The site on large ribosomal subunit protein uL24 poses a problem of polar recognition. It is formed by strands and adjoining loops in which lysine, arginine and glutamate side chains lie among amides and a few nonpolar groups. A binder has to compete with water for these residues, and any charge it covers needs a suitable partner.

Target sequence: MLIKTGDKVRVISGKDRGQEGTVKKVISAKNRIVVEGVNKIKKHQKPTNVNPQGGIVDIEAPIDASNVMYLDPSTNEPTRLGVRREDGKRVRYAKKSGKDLEN

Starting binder, a 115-residue nanobody (VHH): EVQLVESGGGLVQTGDSLRLSCAASGSTSNIASAAWFRQAPGKQRELVARVFSGGTTDYADFAKVRFTISRDTAKQTVYLQMSSLRPEDTAVYYCAVNKGLDTYWGQGTQVTVSS

Co-folded model of the target and the binder:
Amino acid sequence: MLIKTGDKVRVISGKDRGQEGTVKKVISAKNRIVVEGVNKIKKHQKPTNVNPQGGIVDIEAPIDASNVMYLDPSTNEPTRLGVRREDGKRVRYAKKSGKDLEN
Amino acid sequence: EVQLVESGGGLVQTGDSLRLSCAASGSTSNIASAAWFRQAPGKQRELVARVFSGGTTDYADFAKVRFTISRDTAKQTVYLQMSSLRPEDTAVYYCAVNKGLDTYWGQGTQVTVSS
């Protein structure tokens, strides 16, 4: 999967289509990601030191990575990603603009 | 179907602060993100800052320290607070919103920073 934590993405299919956010977590084994503000659900949580009340909280549930595209900040548009070698390293690039991604 | 009007631009001196506003009207429900871009003479338009509906922000490197994007959802207005302005910040500043799979742009507001 070419999507990484910290990427900005737009949801292009599924029930959250049209939403955008920052990738919080990547679950590579299942080809799924957690995107801030996307696919919010309610979950029962046990009390903890950080949340001593526990109870029902809102979380972002994973979505299939195939439902999103990287949001290219230079164009404000979704783009597919490619990989190329640069100085012996694999570097991601935005196919639409041709620009390399940082990291 | 979304209309954007930028305001707050003008002529200022190096070191000054300026707040840009972008008022959104029309079908403004479910806006996924709002952003400021800028275009200096002879240069390509570039991202300055973006805020997503979930509250996460994204800044260009030149803007991370000096600029702050914010959003007032009740007023459907997006702000760009600019401080420590430099002549290099001289540009037309554009507001943009993403809604659904569409992007809407304002007409731009000129910011000119004199030395």

Residues are numbered sequentially along each chain, without an antibody numbering scheme. All structures, and all gains, losses and neutral effects described here, are computational estimates rather than measurements. Each design is made from, and compared with, the best sequence so far, called the parent sequence. Changes are always to the binder.

## Design 1: Gly54→Ser and Leu101→Met

Gly54, in CDR2, has no stable contact with the target, while Leu101, in CDR3, rests against target Arg17. Swapped into the starting sequence, the two changes are predicted to boost binding, and this design becomes the parent sequence.

Ser54 grazes target Glu36, and Met101 lies across target Arg10, Ile12 and Arg17. Isoleucine and the aliphatic stems of the arginines offer a plausible surface for a flexible nonpolar chain, but this comparison cannot apportion the gain between the changes.

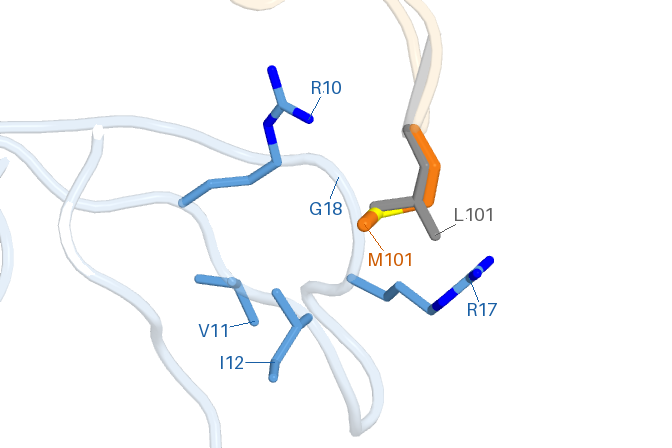
Leu101→Met beside target Arg10, Ile12 and Arg17, with the old side chain gray, the new one orange and target residues blue. Throughout, dashed lines are the polar contacts of just the one model drawn; some don't hold up in repeat predictions, and the text doesn't count them.

## Design 2: Met101→Leu

Met101, which covers target Arg10, Ile12 and Arg17, reverts to leucine while Ser54 stays. Edited in this way, the binder is expected to bind about as strongly, and the parent sequence keeps methionine.

Leu101 contacts Ile12 and Arg17, and its backbone forms a hydrogen bond with Arg10. Either nonpolar residue appears adequate, which suggests that Ser54 supplies much of the preceding gain, although its faint contact does not show how.

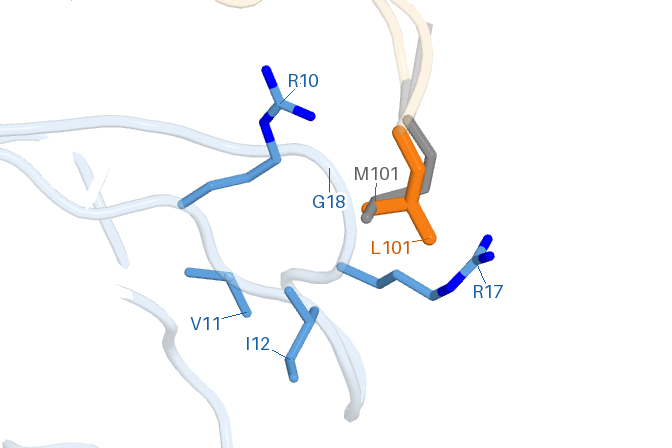
Met101→Leu with target Arg10, Ile12 and Arg17.

## Design 3: Phe52→His

Phe52, in CDR2, lies against target Lys8, Glu20 and Gly21. Here histidine sharply lowers predicted binding, and the change is dropped.

The complex cannot be modelled with confidence, so no new contacts can be assigned. Glycine leaves the strand backbone exposed, a flat surface suited to a phenyl ring, and the smaller, more polar imidazole probably covers it less well.

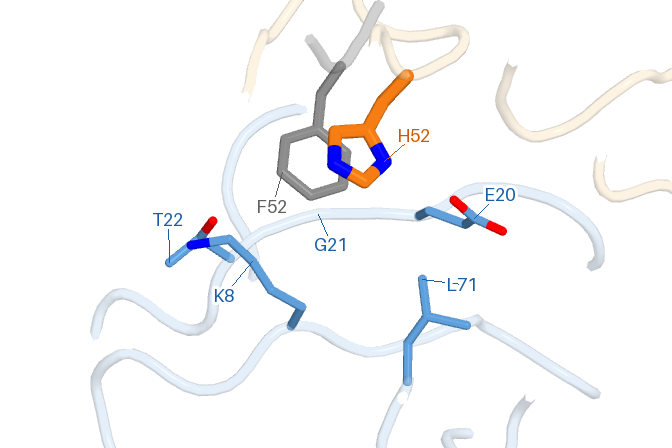
Phe52→His with target Lys8, Glu20 and Gly21.

## Design 4: Ser33→Phe

The hydroxyl-bearing Ser33, in CDR1, forms a hydrogen bond with target Glu20. Introduced into the parent sequence, phenylalanine severely impairs predicted binding and is not retained.

No reliable binding arrangement emerges. The change presumably deprives the glutamate of a donor while forcing a large ring into space occupied by a very small residue.

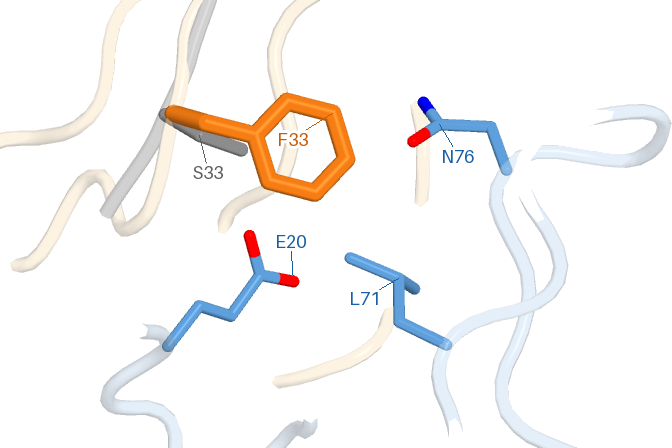
Ser33→Phe, with the variant laid onto the earlier design's pose, near target Glu20, Leu71 and Asn76.

## Design 5: Thr56→Ser

Thr56, in CDR2, donates a hydrogen bond to target Glu36. With serine in its place, the binder is predicted to bind more strongly, and this design becomes the parent sequence.

Ser56 only brushes target Thr22 and Glu36, so the gain accompanies the loss of a hydrogen bond. The contacts do not explain it, though removing the branching methyl group may let the loop settle more easily.

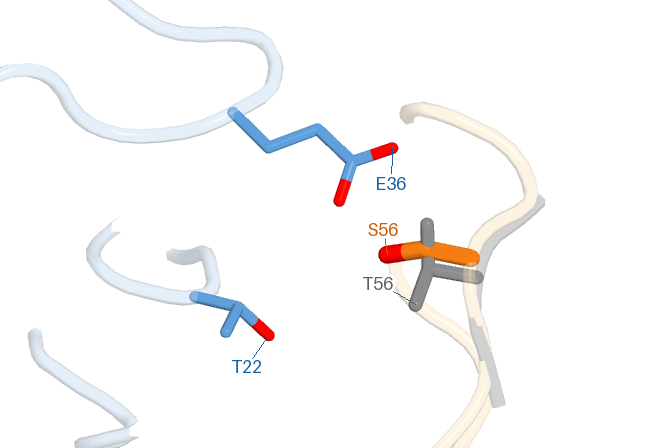
Thr56→Ser with target Thr22 and Glu36.

## Design 6: Ala32→Pro

Ala32, in CDR1, sits against target Gln19 and Glu20. Here proline lowers computed binding substantially, and alanine stays.

Pro32 keeps both contacts and adds target Gly18, but the wider interface shifts. Binder Phe37, Asn98 and Gly100 gain contacts with target Ser74, Asn76 and Arg10, respectively, while binder Leu47, Arg50 and Met101 lose theirs with target Pro73, Leu71 and Arg10. The bulkier, rigid ring may prevent the binder from seating as before.

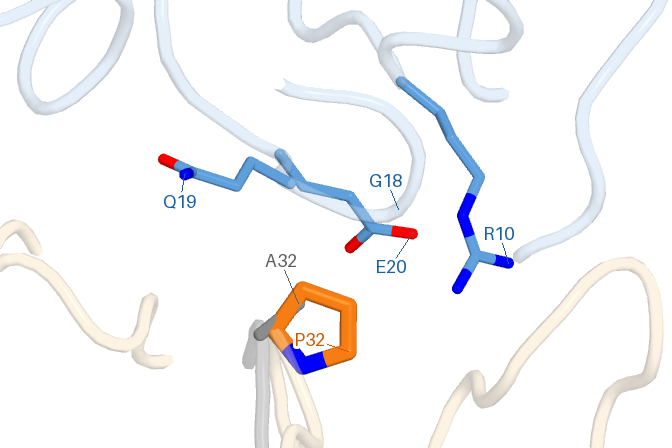
Ala32→Pro with target Gly18, Gln19 and Glu20.

## Design 7: Asn98→His

Asn98, in CDR3, rests on target Glu20 and forms hydrogen bonds with both Glu20 and Asn76. Swapping histidine into the parent sequence is predicted to impair binding markedly, so the change is discarded.

His98 still touches Glu20, but its hydrogen bond goes to target Arg10, against which it also lies. Neighbouring contacts rearrange: binder Arg50 moves from target Leu71 to Lys8, Phe52 trades Gly21 for Leu71, and framework Gln44 loses a hydrogen bond with target Lys99. The compact amide seems to bridge Glu20 and Asn76 with a geometry that the ring cannot reproduce.

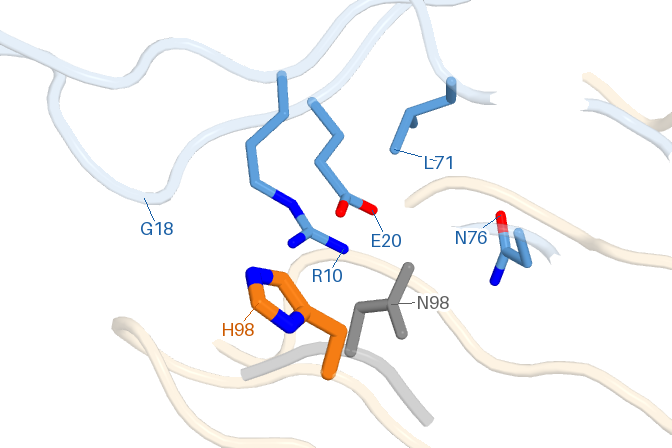
Asn98→His with target Arg10, Glu20 and Asn76.

## Design 8: Phe52→Leu and Thr103→Ser

Phe52 covers target Lys8, Glu20 and Gly21, whereas Thr103, in CDR3, makes only glancing contact with target Arg10 and Asn76. With both changes, the binder is expected to bind less strongly, and the parent sequence stands.

Leu52 reaches the same three residues, and Ser103 has no persistent contact. Binder Ser33 gains a hydrogen bond with target Asn76, but the Ala32–Gln19, Phe37–Asn76 and Gln44–Lys99 contacts (binder residue first) disappear. Branched leucine may fit the flat patch less well than a ring, although this pair alone cannot establish the cause.

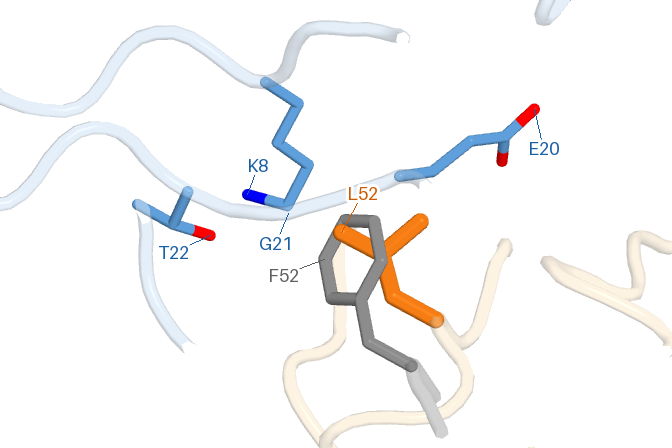
Phe52→Leu with target Lys8, Glu20 and Gly21.

## Design 9: Phe52→His and Met101→Gln

Phe52 lies on target Lys8, Glu20 and Gly21, and Met101 on target Arg10, Ile12 and Arg17. Here the two polar replacements greatly lower predicted binding, and neither is kept.

The model yields no trustworthy complex. Because His52 had this effect by itself in design 3, the result says little about glutamine except that it offers no rescue.

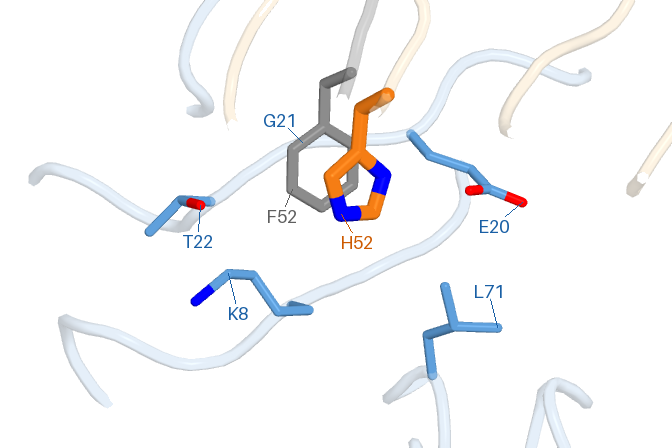
Phe52→His with target Lys8, Glu20, Gly21 and Leu71.

## Design 10: Thr103→Ser

Thr103, in marginal contact with target Arg10 and Asn76, is now changed alone. Placed in the parent sequence, serine boosts predicted binding and is carried forward.

Ser103 grazes the same two residues, so the contacts leave the gain unexplained. The result does suggest that Leu52 was the liability in design 8.

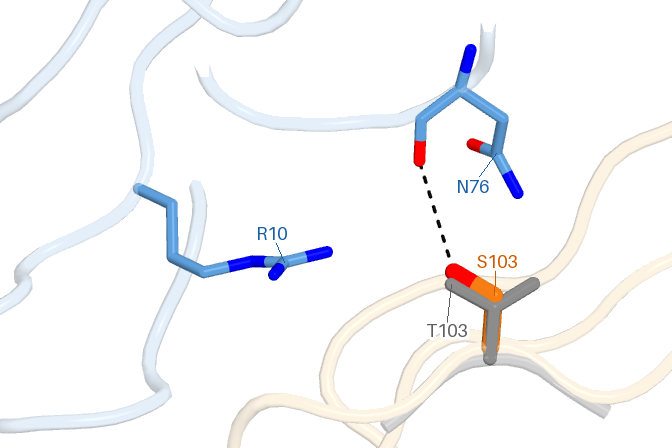
Thr103→Ser with target Arg10 and Asn76.

## Design 11: Ala32→Asn

Ala32 presents its methyl group to target Gln19 and Glu20. If it is replaced by asparagine, the binder is predicted to bind less strongly, and the parent sequence is unchanged.

Asn32 touches target Gly18, Gln19 and Glu20 and forms a hydrogen bond with the Gly18 backbone. As with proline, added contact brings no benefit, which suggests that a small residue best allows close approach to this strand.

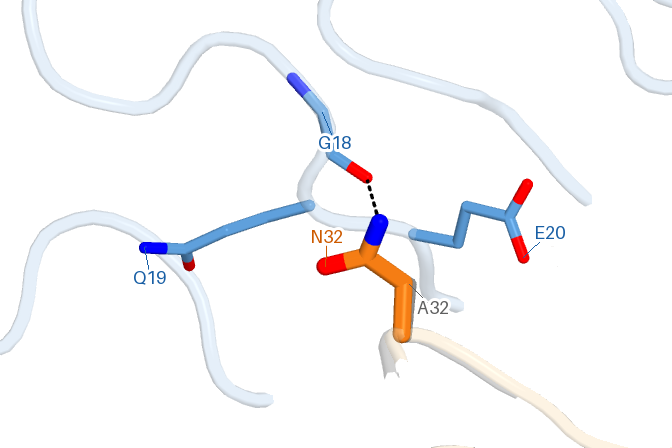
Ala32→Asn with target Gly18, Gln19 and Glu20.

## Design 12: Asp58→Asn

Asp58, in CDR2, lies alongside target Lys8. Here asparagine keeps computed binding essentially steady, and the parent sequence retains aspartate.

Asn58 makes the same contact. Despite the neighbouring lysine, the negative charge appears to contribute little, and a neutral residue of similar shape serves as well.

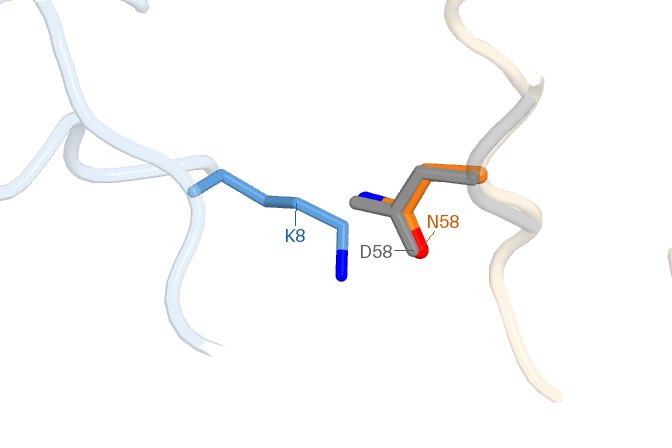
Asp58→Asn with target Lys8.

## Design 13: Arg50→Thr and Met101→Gln

Arg50, in CDR2, rests on target Leu71 and forms a hydrogen bond with Asn76, while Met101 spans target Arg10, Ile12 and Arg17. Swapped in together, threonine and glutamine are predicted to impair binding severely, and both are set aside.

Thr50 instead contacts target Lys8, including through a hydrogen bond, and Gln101 merely skims Arg10 and Arg17. Binder Ser56 gains contact with target Glu36, but Ala32 leaves Gln19 and Asp58 leaves Lys8. Threonine is probably too short to replace arginine, and glutamine may be too polar for the Ile12 patch; their effects cannot be separated.

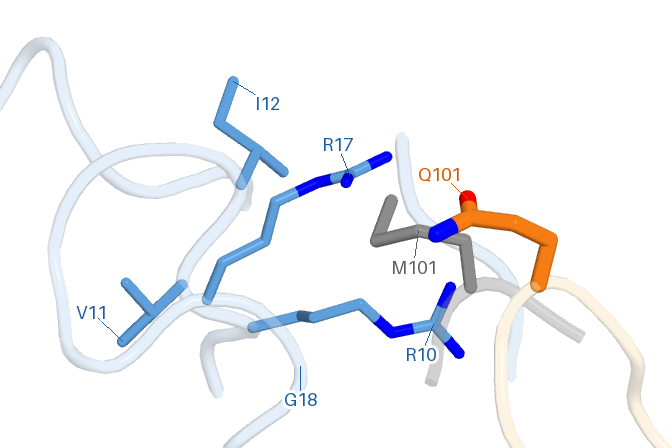
Met101→Gln with target Arg10, Ile12 and Arg17.

## Design 14: Gly100→Tyr and Met101→Gln

In CDR3, Gly100 lightly touches target Arg10 and Gly18, and Met101 lies on target Arg10, Ile12 and Arg17. With these two changes, the binder is expected to bind far less strongly, so neither is adopted.

Tyr100 makes no more than the faint contacts of glycine, and Gln101 only brushes target Arg10, Val11, Ile12, Arg17 and Gly18. Loss of nonpolar packing at position 101 is a plausible cause, but the bulky tyrosine could also disturb the loop.

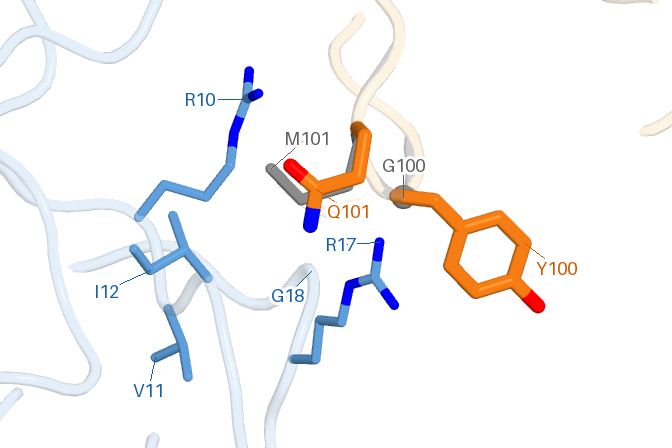
Gly100→Tyr and Met101→Gln with target Arg10, Ile12, Arg17 and Gly18.

## Design 15: Arg50→Lys

Arg50 combines packing against target Leu71 with a hydrogen bond to Asn76. Here lysine lowers predicted binding, and arginine remains.

Lys50 preserves the bond to Asn76 and forms a salt bridge with target Glu20, but it no longer rests on Leu71, and binder Ala32 loses target Gln19. Positive charge is apparently insufficient. The longer reach and flat guanidinium of arginine may let it pack and donate a hydrogen bond at once.

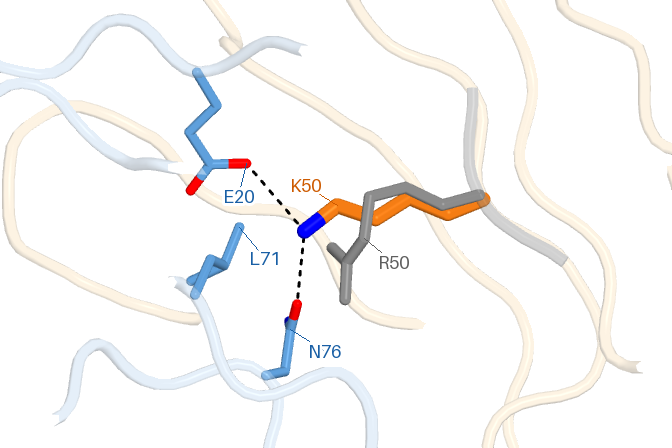
Arg50→Lys with target Glu20, Leu71 and Asn76.

## Design 16: Phe52→Trp

Phe52 occupies the patch formed by target Lys8, Glu20 and Gly21. Introduced into the parent sequence, tryptophan impairs modelled binding and is not carried forward.

Trp52 covers that patch and extends to target Leu71. Hydrogen bonds appear from binder Ser56 to target Glu36 and from the Met101 backbone to target Arg10, but Arg50 loses Leu71, Asp58 loses Lys8 and Ala32 loses Gln19. The larger ring seems to gain surface at its neighbours' expense.

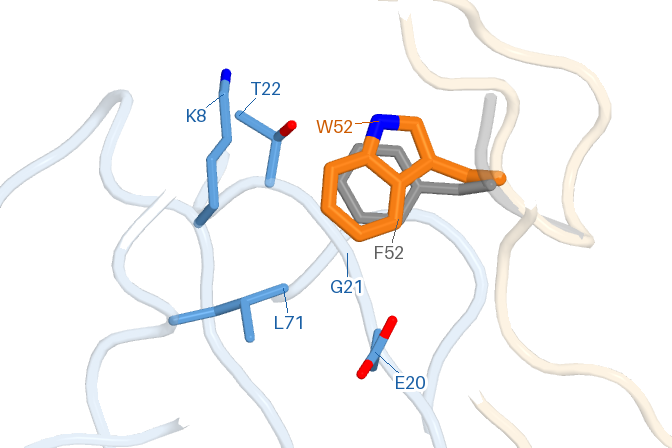
Phe52→Trp with target Lys8, Glu20, Gly21 and Leu71.

## Design 17: Gly100→Met

Gly100 has only slight contact with target Arg10 and Gly18. If it becomes methionine, the binder is predicted to bind about as strongly, and the parent sequence keeps glycine.

Met100 grazes those residues and target Arg17 without packing firmly. The position evidently has room for a flexible side chain, although that does not establish whether the tyrosine of design 14 is tolerated.

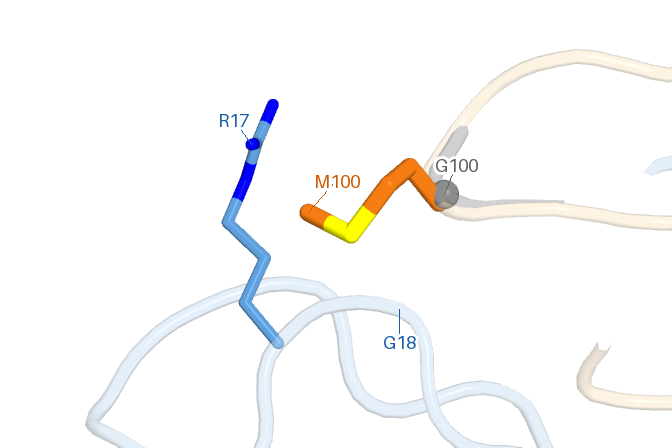
Gly100→Met with target Arg17 and Gly18.

## Design 18: Arg50→Phe

Arg50 links target Leu71 and Asn76 through packing and a hydrogen bond. Here phenylalanine lowers predicted binding drastically, and the change is dropped.

No dependable structure of the complex is obtained. A phenyl ring might suit leucine, but it offers no conventional hydrogen bond to Asn76 and is probably a poor neighbour for the Glu20 carboxylate.

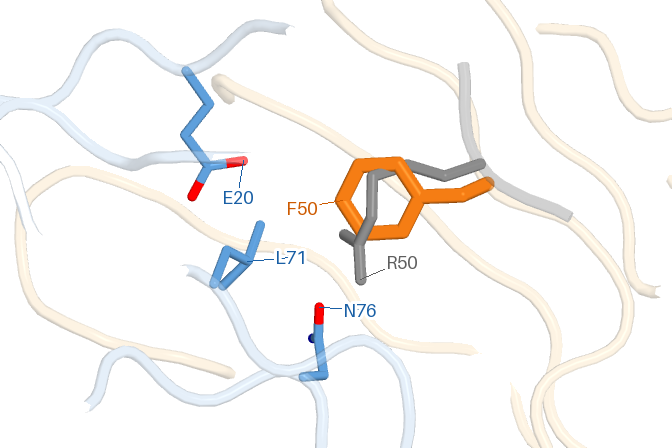
Arg50→Phe with target Glu20, Leu71 and Asn76.

## The final design and the preferences of the site

The best sequence overall is design 10, which carries Gly54→Ser, Thr56→Ser, Leu101→Met and Thr103→Ser. It is predicted to bind far more strongly than the starting nanobody, with a confidently modelled interface.

Final sequence: EVQLVESGGGLVQTGDSLRLSCAASGSTSNIASAAWFRQAPGKQRELVARVFSSGSTDYADFAKVRFTISRDTAKQTVYLQMSSLRPEDTAVYYCAVNKGMDSYWGQGTQVTVSS

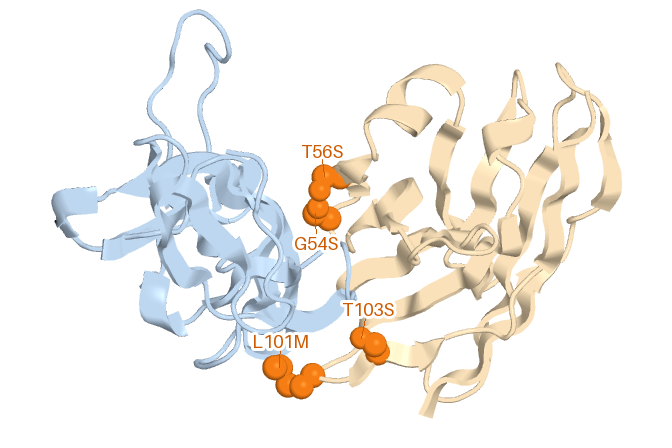
The whole final complex, with the target pale blue, the binder pale orange and the side chains that differ from the start as orange spheres.

The predictions favor a binder organized around target Glu20 and Asn76. Binder Ser33 supplies a small hydroxyl to Glu20, Asn98 bridges both residues with its amide, and Arg50 reaches Asn76 while resting on Leu71. Around this polar centre, they favor phenylalanine at position 52 over target Lys8, Glu20 and Gly21, a small alanine at 32 against Gln19 and Glu20, and methionine or leucine at 101 on the Ile12 patch. The framework adds contacts that no design varies: Phe37 and Trp105 on target Asn76, Leu47 on Pro73, and Gln44 bonded to Lys99.

At the margins, the predictions favor serine at 54, 56 and 103, for reasons the contacts leave open, and tolerate asparagine at 58 and methionine at 100. They argue against added bulk at 32, 33 and 98, against the tested replacements for Arg50 and Phe52, and, less certainly, against glutamine at 101, which never appears alone. Above all, they disfavor gaining a hydrogen bond, a salt bridge or extra surface at the cost of the fit of these central residues.